# Interface variants of a minibinder against a bacterial histidine kinase

## The starting design

The starting design was a helical minibinder of 69 residues, modelled against a bacterial histidine kinase, of which the target sequence may represent a single domain.

Target sequence: MKMSKAAKFDEFLSSNNINCFSKEEIDNEMHSIVYRAHMEVSSQNLPTMIVLDDSIYTMIQVRVAAGVVNAGNREGVLMHINELNKKYKVFKYYEGDNGDICLDSCITTTDEGFEAPVIHTVIDVILKHLVEEYPVLMRKVWGN

Starting binder sequence: MTLEEALALLEELGREGASLSKAKTFAWWFLEFNPVDSAAMERIVSIGKRYFGQAMLDWLREDDRERRQ

Backbone model:
């Protein structure tokens, strides 16, 4: 068996009629392949990305809110996401370079150990969390 | 936040060139935590379309329909 992580993931998507991802191969040393979709939360389509490469890491990345962090709300937002990071095992929040609120999950496997259904399970965990958390987070961003 | 304050902030976001995505997060938050009547919704939609275009109007209408379910 010499299937790459990406080949296994492609087969998983096909076998389950999952058609929401676009795929992009990156010409870099790690031969990264990026799968892009959106996660629907509270009427927002949150950009979602899965990165598979030659490393032992598989990254799931969600842009929870773009450009919303500023000097006035940063302290409250960062304190809140720090508490979320203490509470949850599967993912971590952080502020991105342009005031984005980002959420990452990293899964560590060899190619042989890679199980595509685990990716789907982690995405489902993230989705269920965000459905409950998004209103609270937006209150930190826009409310007092 | 009052409706008048929210409308003013939505206009300010438009004038400063904020992204459609950012404007949607604000509108979603306001509507989630502040009940509005049909007249207020039409004012929000009008300002949203004026500064962010048809995409914002379409989004606001869809979000409104989902909230009423």
């Amino acid at each position: 068996m010499k299937m790459s992580k990406a080949a296994k993931f492609d087969e998983f998507l096909s076998s389950n009629n999952i058609n929401c991802f676009s795929k992009e191969e990156i010409d870099n040393e790690m031969h990264s392949i990026v799968y892009r979709a959106h996660m629907e939360v509270s009427s927002q389509n949150l950009p979602t990305m899965i990165v598979l490469d030659d490393s032992i890491y598989t990254m799931i990345q969600v842009r929870v809110a773009a450009g919303v962090v500023n000097a006035g709300n940063r302290e409250g937002v960062l304190m809140h996401i720090n508490e979320l990071n203490k509470k949850y095992k599967v993912f971590k929040y952080y502020e991105g370079d342009n005031g984005d609120i980002c959420l990452d999950s990293c899964i560590t496997t060899t190619d042989e150990g890679f199980e595509a259904p685990v990716i789907h399970t982690v995405i489902d965990v993230i989705l269920k969390h965000l459905v409950e958390e998004y209103p609270v987070l937006m209150r930190k961003v826009w409310g007092n | 936040m009052t409706l008048e304050e929210a409308l003013a902030l939505l206009e300010e976001l438009g004038r400063e060139g904020a992204s459609l995505s950012k404007a949607k997060t604000f509108a979603w938050w306001f509507l989630e935590f502040n009940p509005v009547d049909s007249a207020a919704m039409e004012r929000i939609v009008s300002i949203g379309k004026r500064y962010f275009g048809q995409a914002m109007l379409d989004w606001l209408r869809e979000d409104d329909r989902e909230r009423r379910q």

All structures and binding effects described here were predicted by computation, and none was measured in a laboratory.

The binder met the target mainly through its second helix. Binder Lys22, Thr25, Phe26 and Trp29 surrounded Trp142 on a target helix, while binder Trp28 and Phe33 covered more of that helix, between Tyr134 and Arg139. Binder Lys22 also hydrogen-bonded to the backbone of target Gly67, and the backbone of binder Lys24 to target Gln44. From the binder's fourth helix, Trp59, Asp63 and Glu66 reached Ser43 in a target loop, with Glu66 lying near target Glu40.

Each candidate was made by mutating the binder in the best design so far and was compared with that design.

## Contacts of the second and fourth helices

The first candidate, F26M, was strongly disfavored by the calculation. Binder Phe26 had rested against target Trp142, and with methionine the binder could not be placed reliably. A flexible chain may be a poor substitute for a flat ring beside an indole.

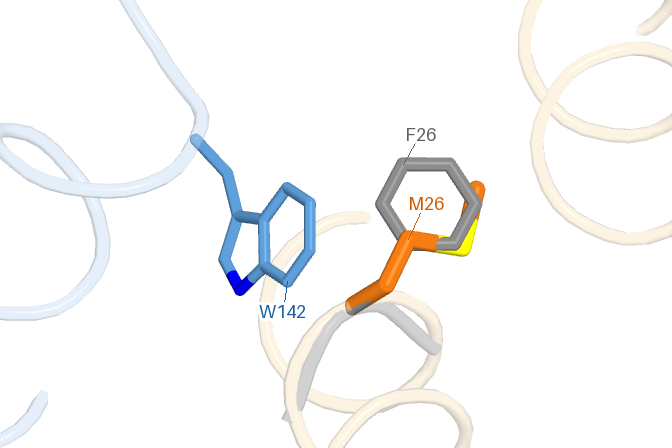
F26M is overlaid on the earlier design's pose beside target Trp142, with the old side chain in gray, the new one in orange and the target in blue. Only one of the repeated predictions is pictured each time, with dashes for its possible hydrogen bonds; some don't hold up in repeat predictions, and the text doesn't count them.

With K24Q and T25I together, the modelled interface deteriorated sharply, and no dependable binding arrangement emerged. Binder Lys24 had bonded to target Gln44 through its backbone, which glutamine could also supply. Binder Thr25 had touched target Met138 and hydrogen-bonded to Trp142. Isoleucine lacks a hydroxyl, making T25I a plausible cause, although the mutations were not separated.

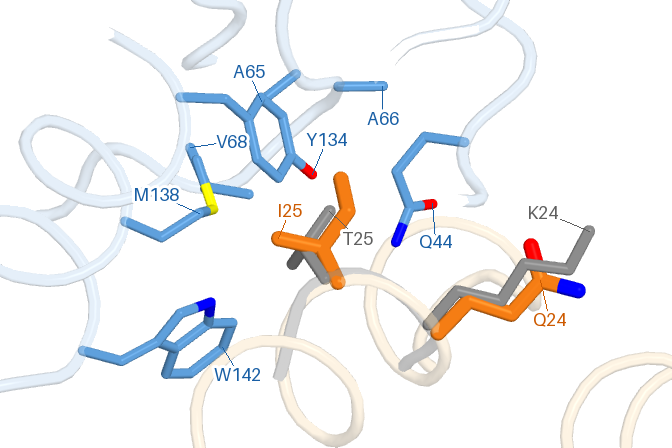
K24Q and T25I are overlaid on the earlier pose, with target Gln44, Met138 and Trp142 among the residues drawn.

The pair L13H and D63F was predicted to be harmful. Leu13, in the binder's first helix, had only grazed target Trp142, whereas binder Asp63 had hydrogen-bonded to target Ser43. A phenylalanine side chain cannot make that bond, but the candidate's placement was uncertain and neither mutation could be singled out.

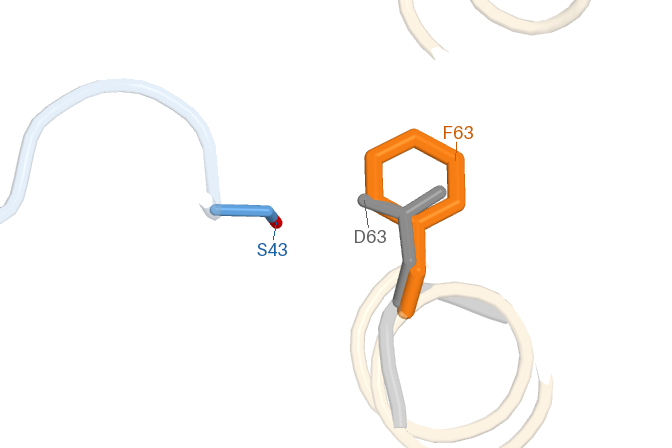
D63F is overlaid on the earlier pose next to target Ser43.

Combining W29Y and F33E improved the modelled interface greatly, and this candidate became the best design so far. Binder Trp29 had contacted target Met138, Trp142 and Gly143; the smaller tyrosine kept Met138 and Trp142 and met Arg139 in place of Gly143. Binder Phe33 had lain against target Pro135 and Arg139, while glutamate gave up Pro135, stayed against Arg139 and formed a salt bridge with it. Polar side chains probably suited the surroundings of this arginine better, though the gain could be assigned only to the pair.

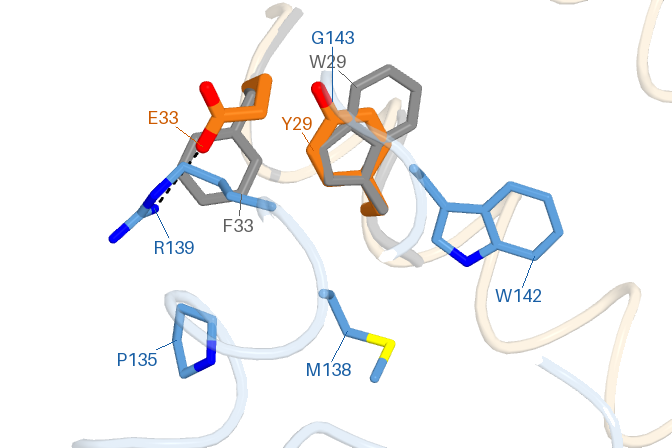
W29Y and F33E are shown with target Pro135, Met138, Arg139, Trp142 and Gly143.

## The patch around target Glu40 and Ser43

E66R was favored by the calculation and was carried forward. On the fourth helix, binder Glu66 had hydrogen-bonded to target Ser43, and arginine instead formed a salt bridge with target Glu40. The likely benefit was the replacement of a negative charge near an acidic target residue with a complementary positive one.

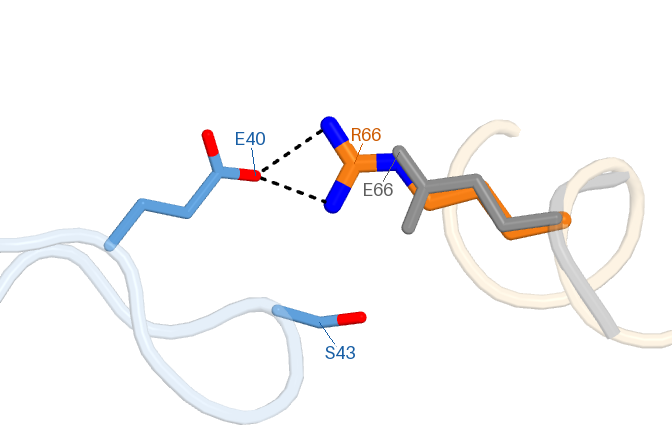
E66R is shown with target Glu40 and Ser43.

D63E was predicted to be helpful, and it too joined the best design so far. Both aspartate and glutamate hydrogen-bonded to target Ser43, so the contacts alone did not explain the gain. The extra methylene may have let the carboxylate reach the serine with less strain.

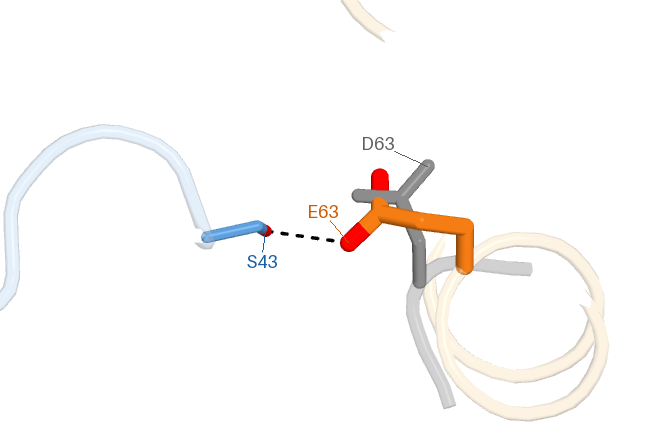
D63E is shown with target Ser43.

## Around target Trp142

The candidate carrying T25Q and Y29Q was strongly disfavored. Binder Thr25 and Tyr29, a helical turn apart, had both engaged target Met138 and Trp142, and their replacement left the binding mode unresolved. Flexible, polar glutamines presumably fitted this largely nonpolar surface less well than a compact threonine and an aromatic ring, but their separate effects were unknown.

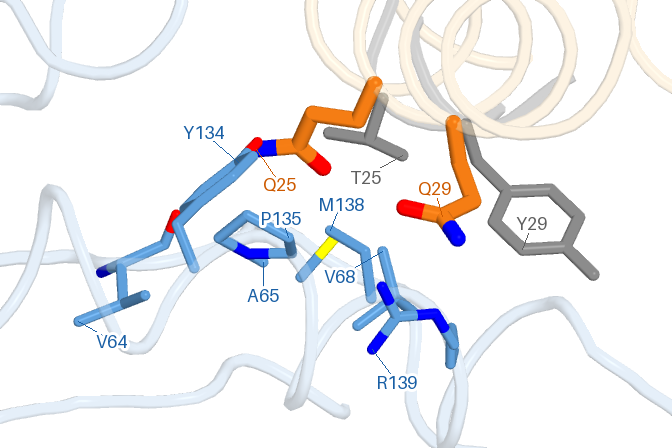
T25Q and Y29Q are shown among target residues including Val68, Tyr134, Met138 and Arg139.

M1Y was predicted to be harmless, but it offered no clear advantage and was not kept. The methionine at the binder's N-terminus had made only glancing contact with target Trp142, and tyrosine hydrogen-bonded to that residue's backbone. Elsewhere, binder Glu33 lost its packing against target Arg139, which may have offset the new bond.

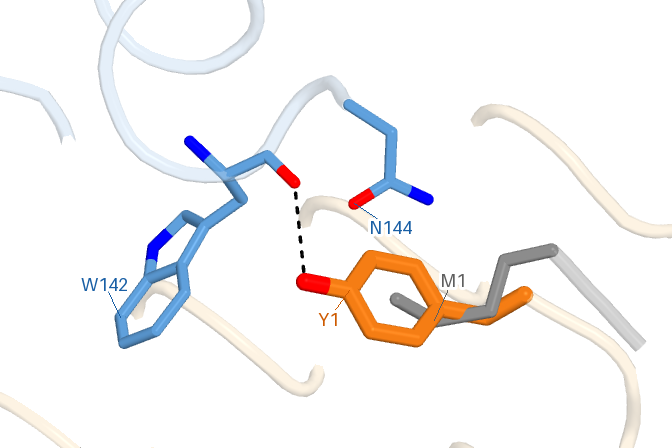
M1Y is shown with target Trp142 and Asn144.

With L9Y, in the first helix, the modelled interface deteriorated. Binder Leu9 and Leu13 both leaned on target Trp142 in the best design so far. Tyrosine maintained the contact from position 9, but that of Leu13 disappeared, suggesting that the larger ring disturbed the fit of its neighbor.

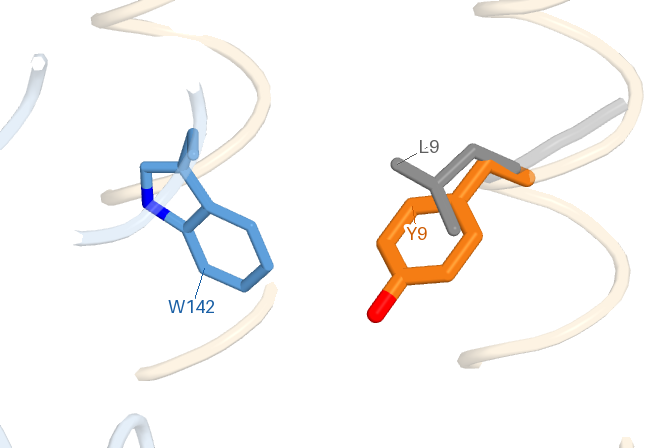
L9Y is shown beside target Trp142.

L13F together with Y29I was expected to hurt considerably. Binder Leu13 had touched target Trp142, and binder Tyr29 had spanned target Met138, Arg139 and Trp142. The new contacts could not be read because the candidate had no well-defined position on the target. Added bulk at position 13, loss of the ring at position 29, or both may have been responsible.

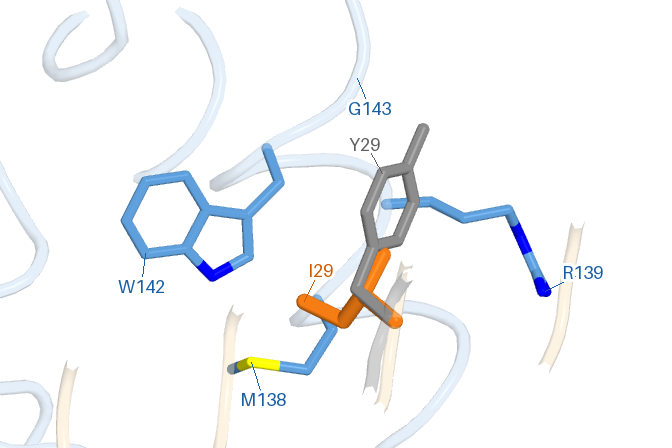
Y29I is overlaid on the earlier pose with target Met138, Arg139, Trp142 and Gly143.

## The second helix against target Gly67 and Trp142

The calculation disfavored K22L combined with A27L. Leucine at position 22 preserved the lysine's contacts with target Val68 and Trp142 but lost both the packing and the backbone hydrogen bond at Gly67. Position 27 had no consistent contact with the target as either alanine or leucine. Binder Thr25 gained contact with target Val68, while binder Glu33 ceased to lie against target Arg139. The loss at Gly67 was a reasonable explanation, although an indirect effect of A27L could not be excluded.

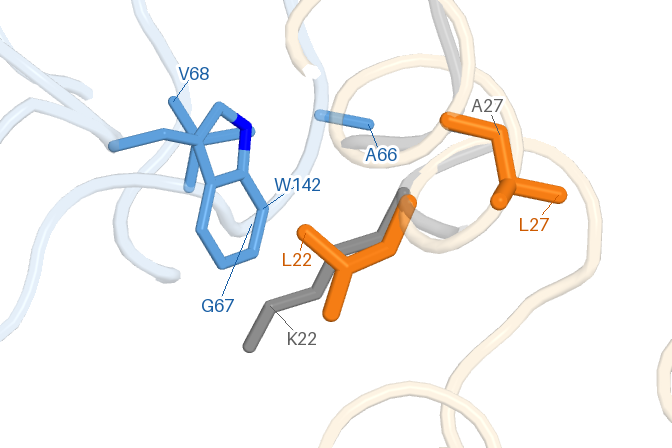
K22L and A27L are shown with target Ala66, Gly67, Val68 and Trp142.

F26Y was predicted to be harmful. The ring still sat against target Trp142, but the packing between binder Glu33 and target Arg139 was lost. Because M1Y had shown the same loss without a penalty, the contacts did not fully account for the result. The added hydroxyl may have been poorly accommodated.

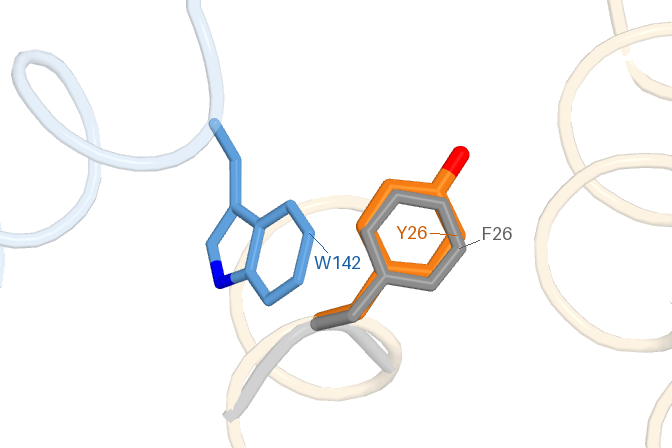
F26Y is shown beside target Trp142.

When T25I was paired with Y29L, the modelled interface deteriorated severely. The mutations removed the threonine that had hydrogen-bonded to target Trp142 and the ring that had covered target Met138, Arg139 and Trp142, and no trustworthy complex was obtained. Both replacements were hydrophobic, which suggested that nonpolar character alone was insufficient at this pair of positions.

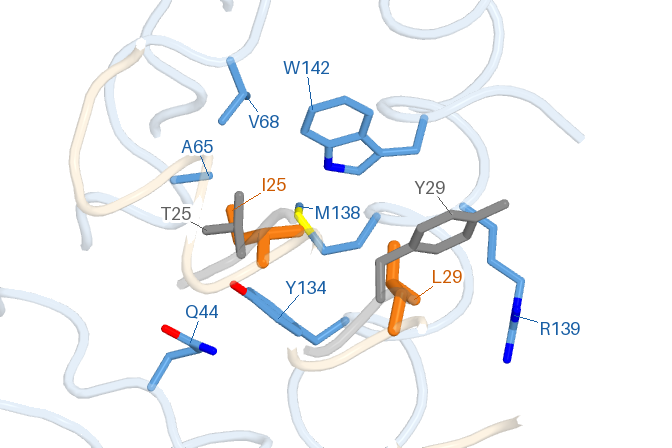
T25I and Y29L are overlaid on the earlier pose, with target residues including Met138, Arg139 and Trp142.

K22M on its own was strongly disfavored by the calculation. Methionine remained against target Gly67 and Trp142 but lost contact with Val68 and, lacking an amino group, made no hydrogen bond to the Gly67 backbone. The bond from the backbone of binder Lys24 to target Gln44 also disappeared. A chain of similar length apparently could not replace the lysine's polar tip.

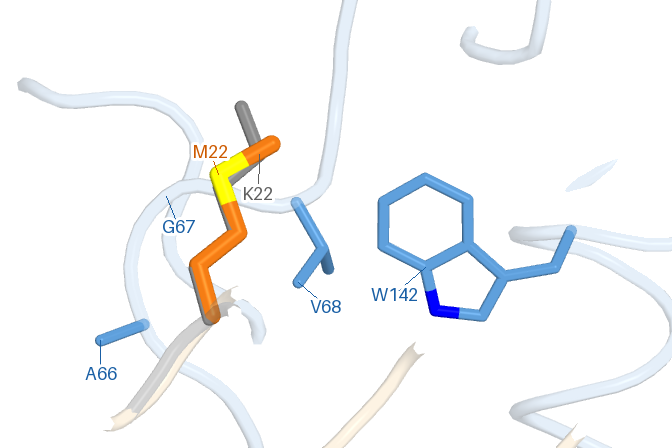
K22M is shown with target Ala66, Gly67, Val68 and Trp142.

At the same position, K22H was expected to hurt. Histidine kept the contacts with target Val68 and Trp142 but no longer engaged Gly67, and binder Lys24 again lost its bond to target Gln44. Histidine can donate a hydrogen bond, yet it was probably too short to make this one. The contacts did not reveal why methionine had carried the larger penalty.

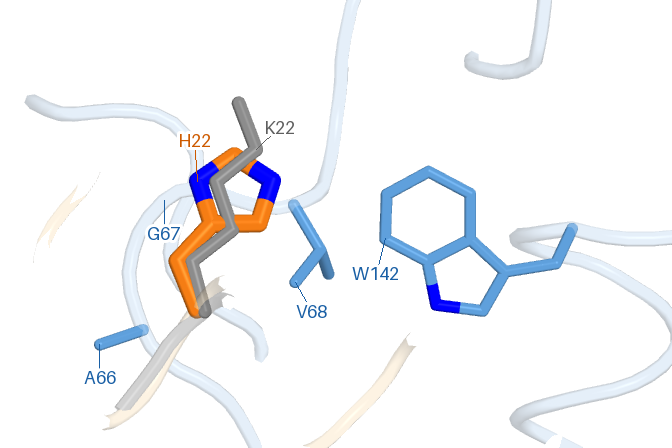
K22H is shown with target Ala66, Gly67, Val68 and Trp142.

A candidate with K22W and F26E showed a large deterioration of the modelled interface. It gave up both the lysine that had reached target Gly67 and the phenylalanine beside target Trp142, and its orientation on the target could not be established. A bulky ring at the loop and a charge against the indole could each have contributed.

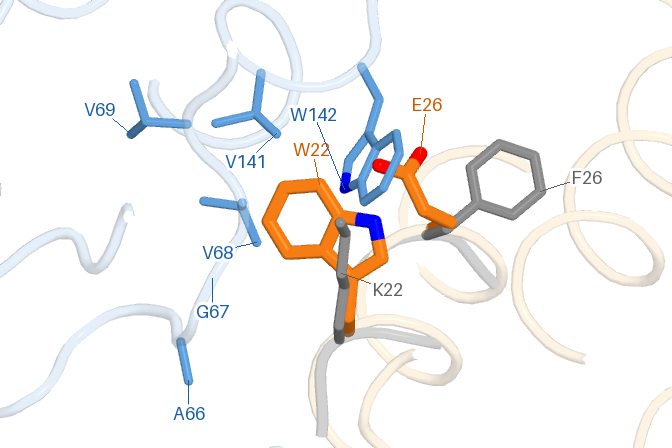
K22W and F26E are overlaid on the earlier pose, with target residues including Gly67, Val68, Val141 and Trp142.

## Along the target helix at Trp142 and Arg139

L9V left the modelled interface about as favorable as before, and leucine was retained. Binder Leu9 had touched target Trp142, whereas the shorter valine made no persistent contact with the target. That contact therefore seemed to contribute little, and position 9 tolerated a smaller side chain better than the larger tyrosine.

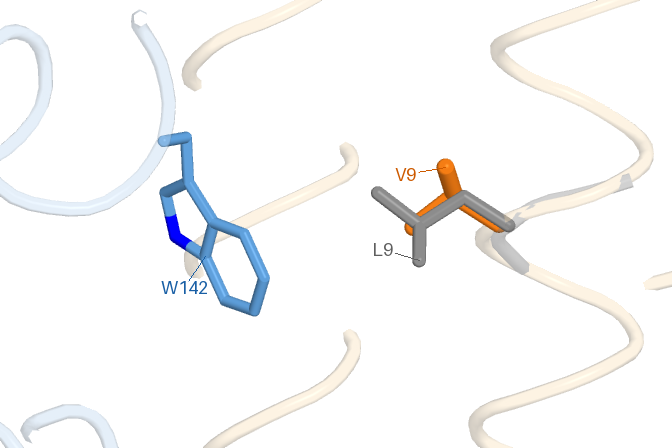
L9V is shown beside target Trp142.

E33D was disfavored by the calculation. Binder Glu33 had lain along target Arg139 and formed a salt bridge with it, but aspartate scarcely reached the arginine. The backbone bond from binder Lys24 to target Gln44 was lost as well. Since the charge was unchanged, side-chain length was the probable cause.

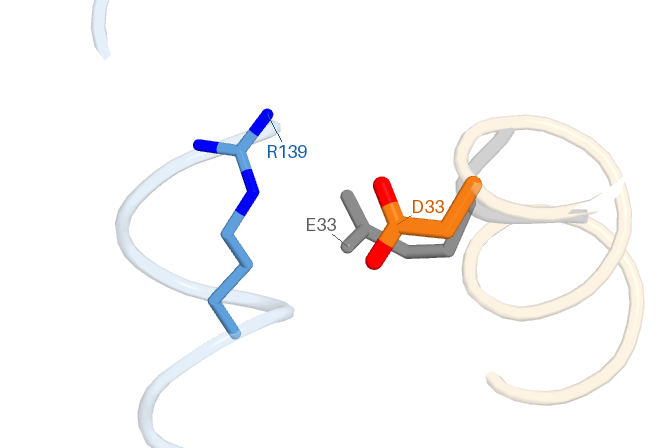
E33D is shown beside target Arg139.

## The whole interface

The best design overall carried W29Y, F33E, D63E and E66R. The calculation favored it strongly over the starting design, and its interface was predicted with confidence.

Final binder sequence: MTLEEALALLEELGREGASLSKAKTFAWYFLEENPVDSAAMERIVSIGKRYFGQAMLDWLREEDRRRRQ

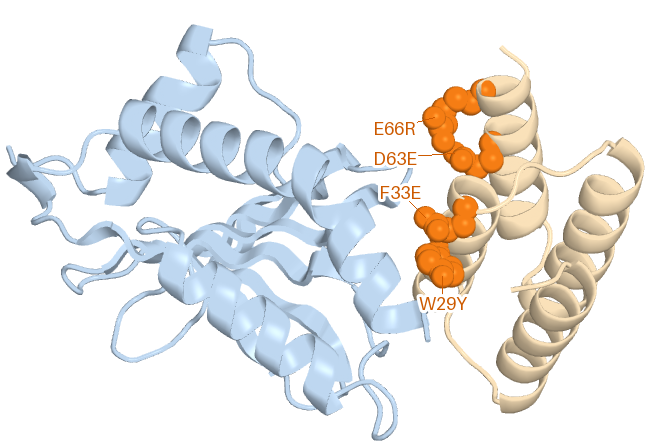
The final complex is shown with the target in pale blue, the binder in pale orange and the side chains that differ from the start as orange spheres.

The predictions favored a binder that enclosed target Trp142 and the adjacent Met138 with its second helix. The preferred residues were a small hydrogen-bonding threonine at position 25, phenylalanine at 26 and an aromatic tyrosine at 29, although positions 25 and 29 were only changed alongside other mutations. Binder Leu9 and Leu13 completed this enclosure, with valine tolerated at position 9. Binder Trp28, against target Ser42, Tyr134, Pro135 and Met138, and binder Trp59, against target Ser43, also formed part of the interface but were never varied.

Around that center, the predictions favored long polar side chains: lysine at 22 for the backbone of target Gly67, glutamate at 33 for target Arg139 and glutamate at 63 for target Ser43. Arginine was preferred to glutamate at 66, near target Glu40, although its salt bridge was not among the contacts of the final model. The calculations argued against replacing Lys22, shortening Glu33, putting methionine or tyrosine at 26, placing tyrosine at 9, or exchanging Thr25 and Tyr29 together for glutamines or aliphatic residues.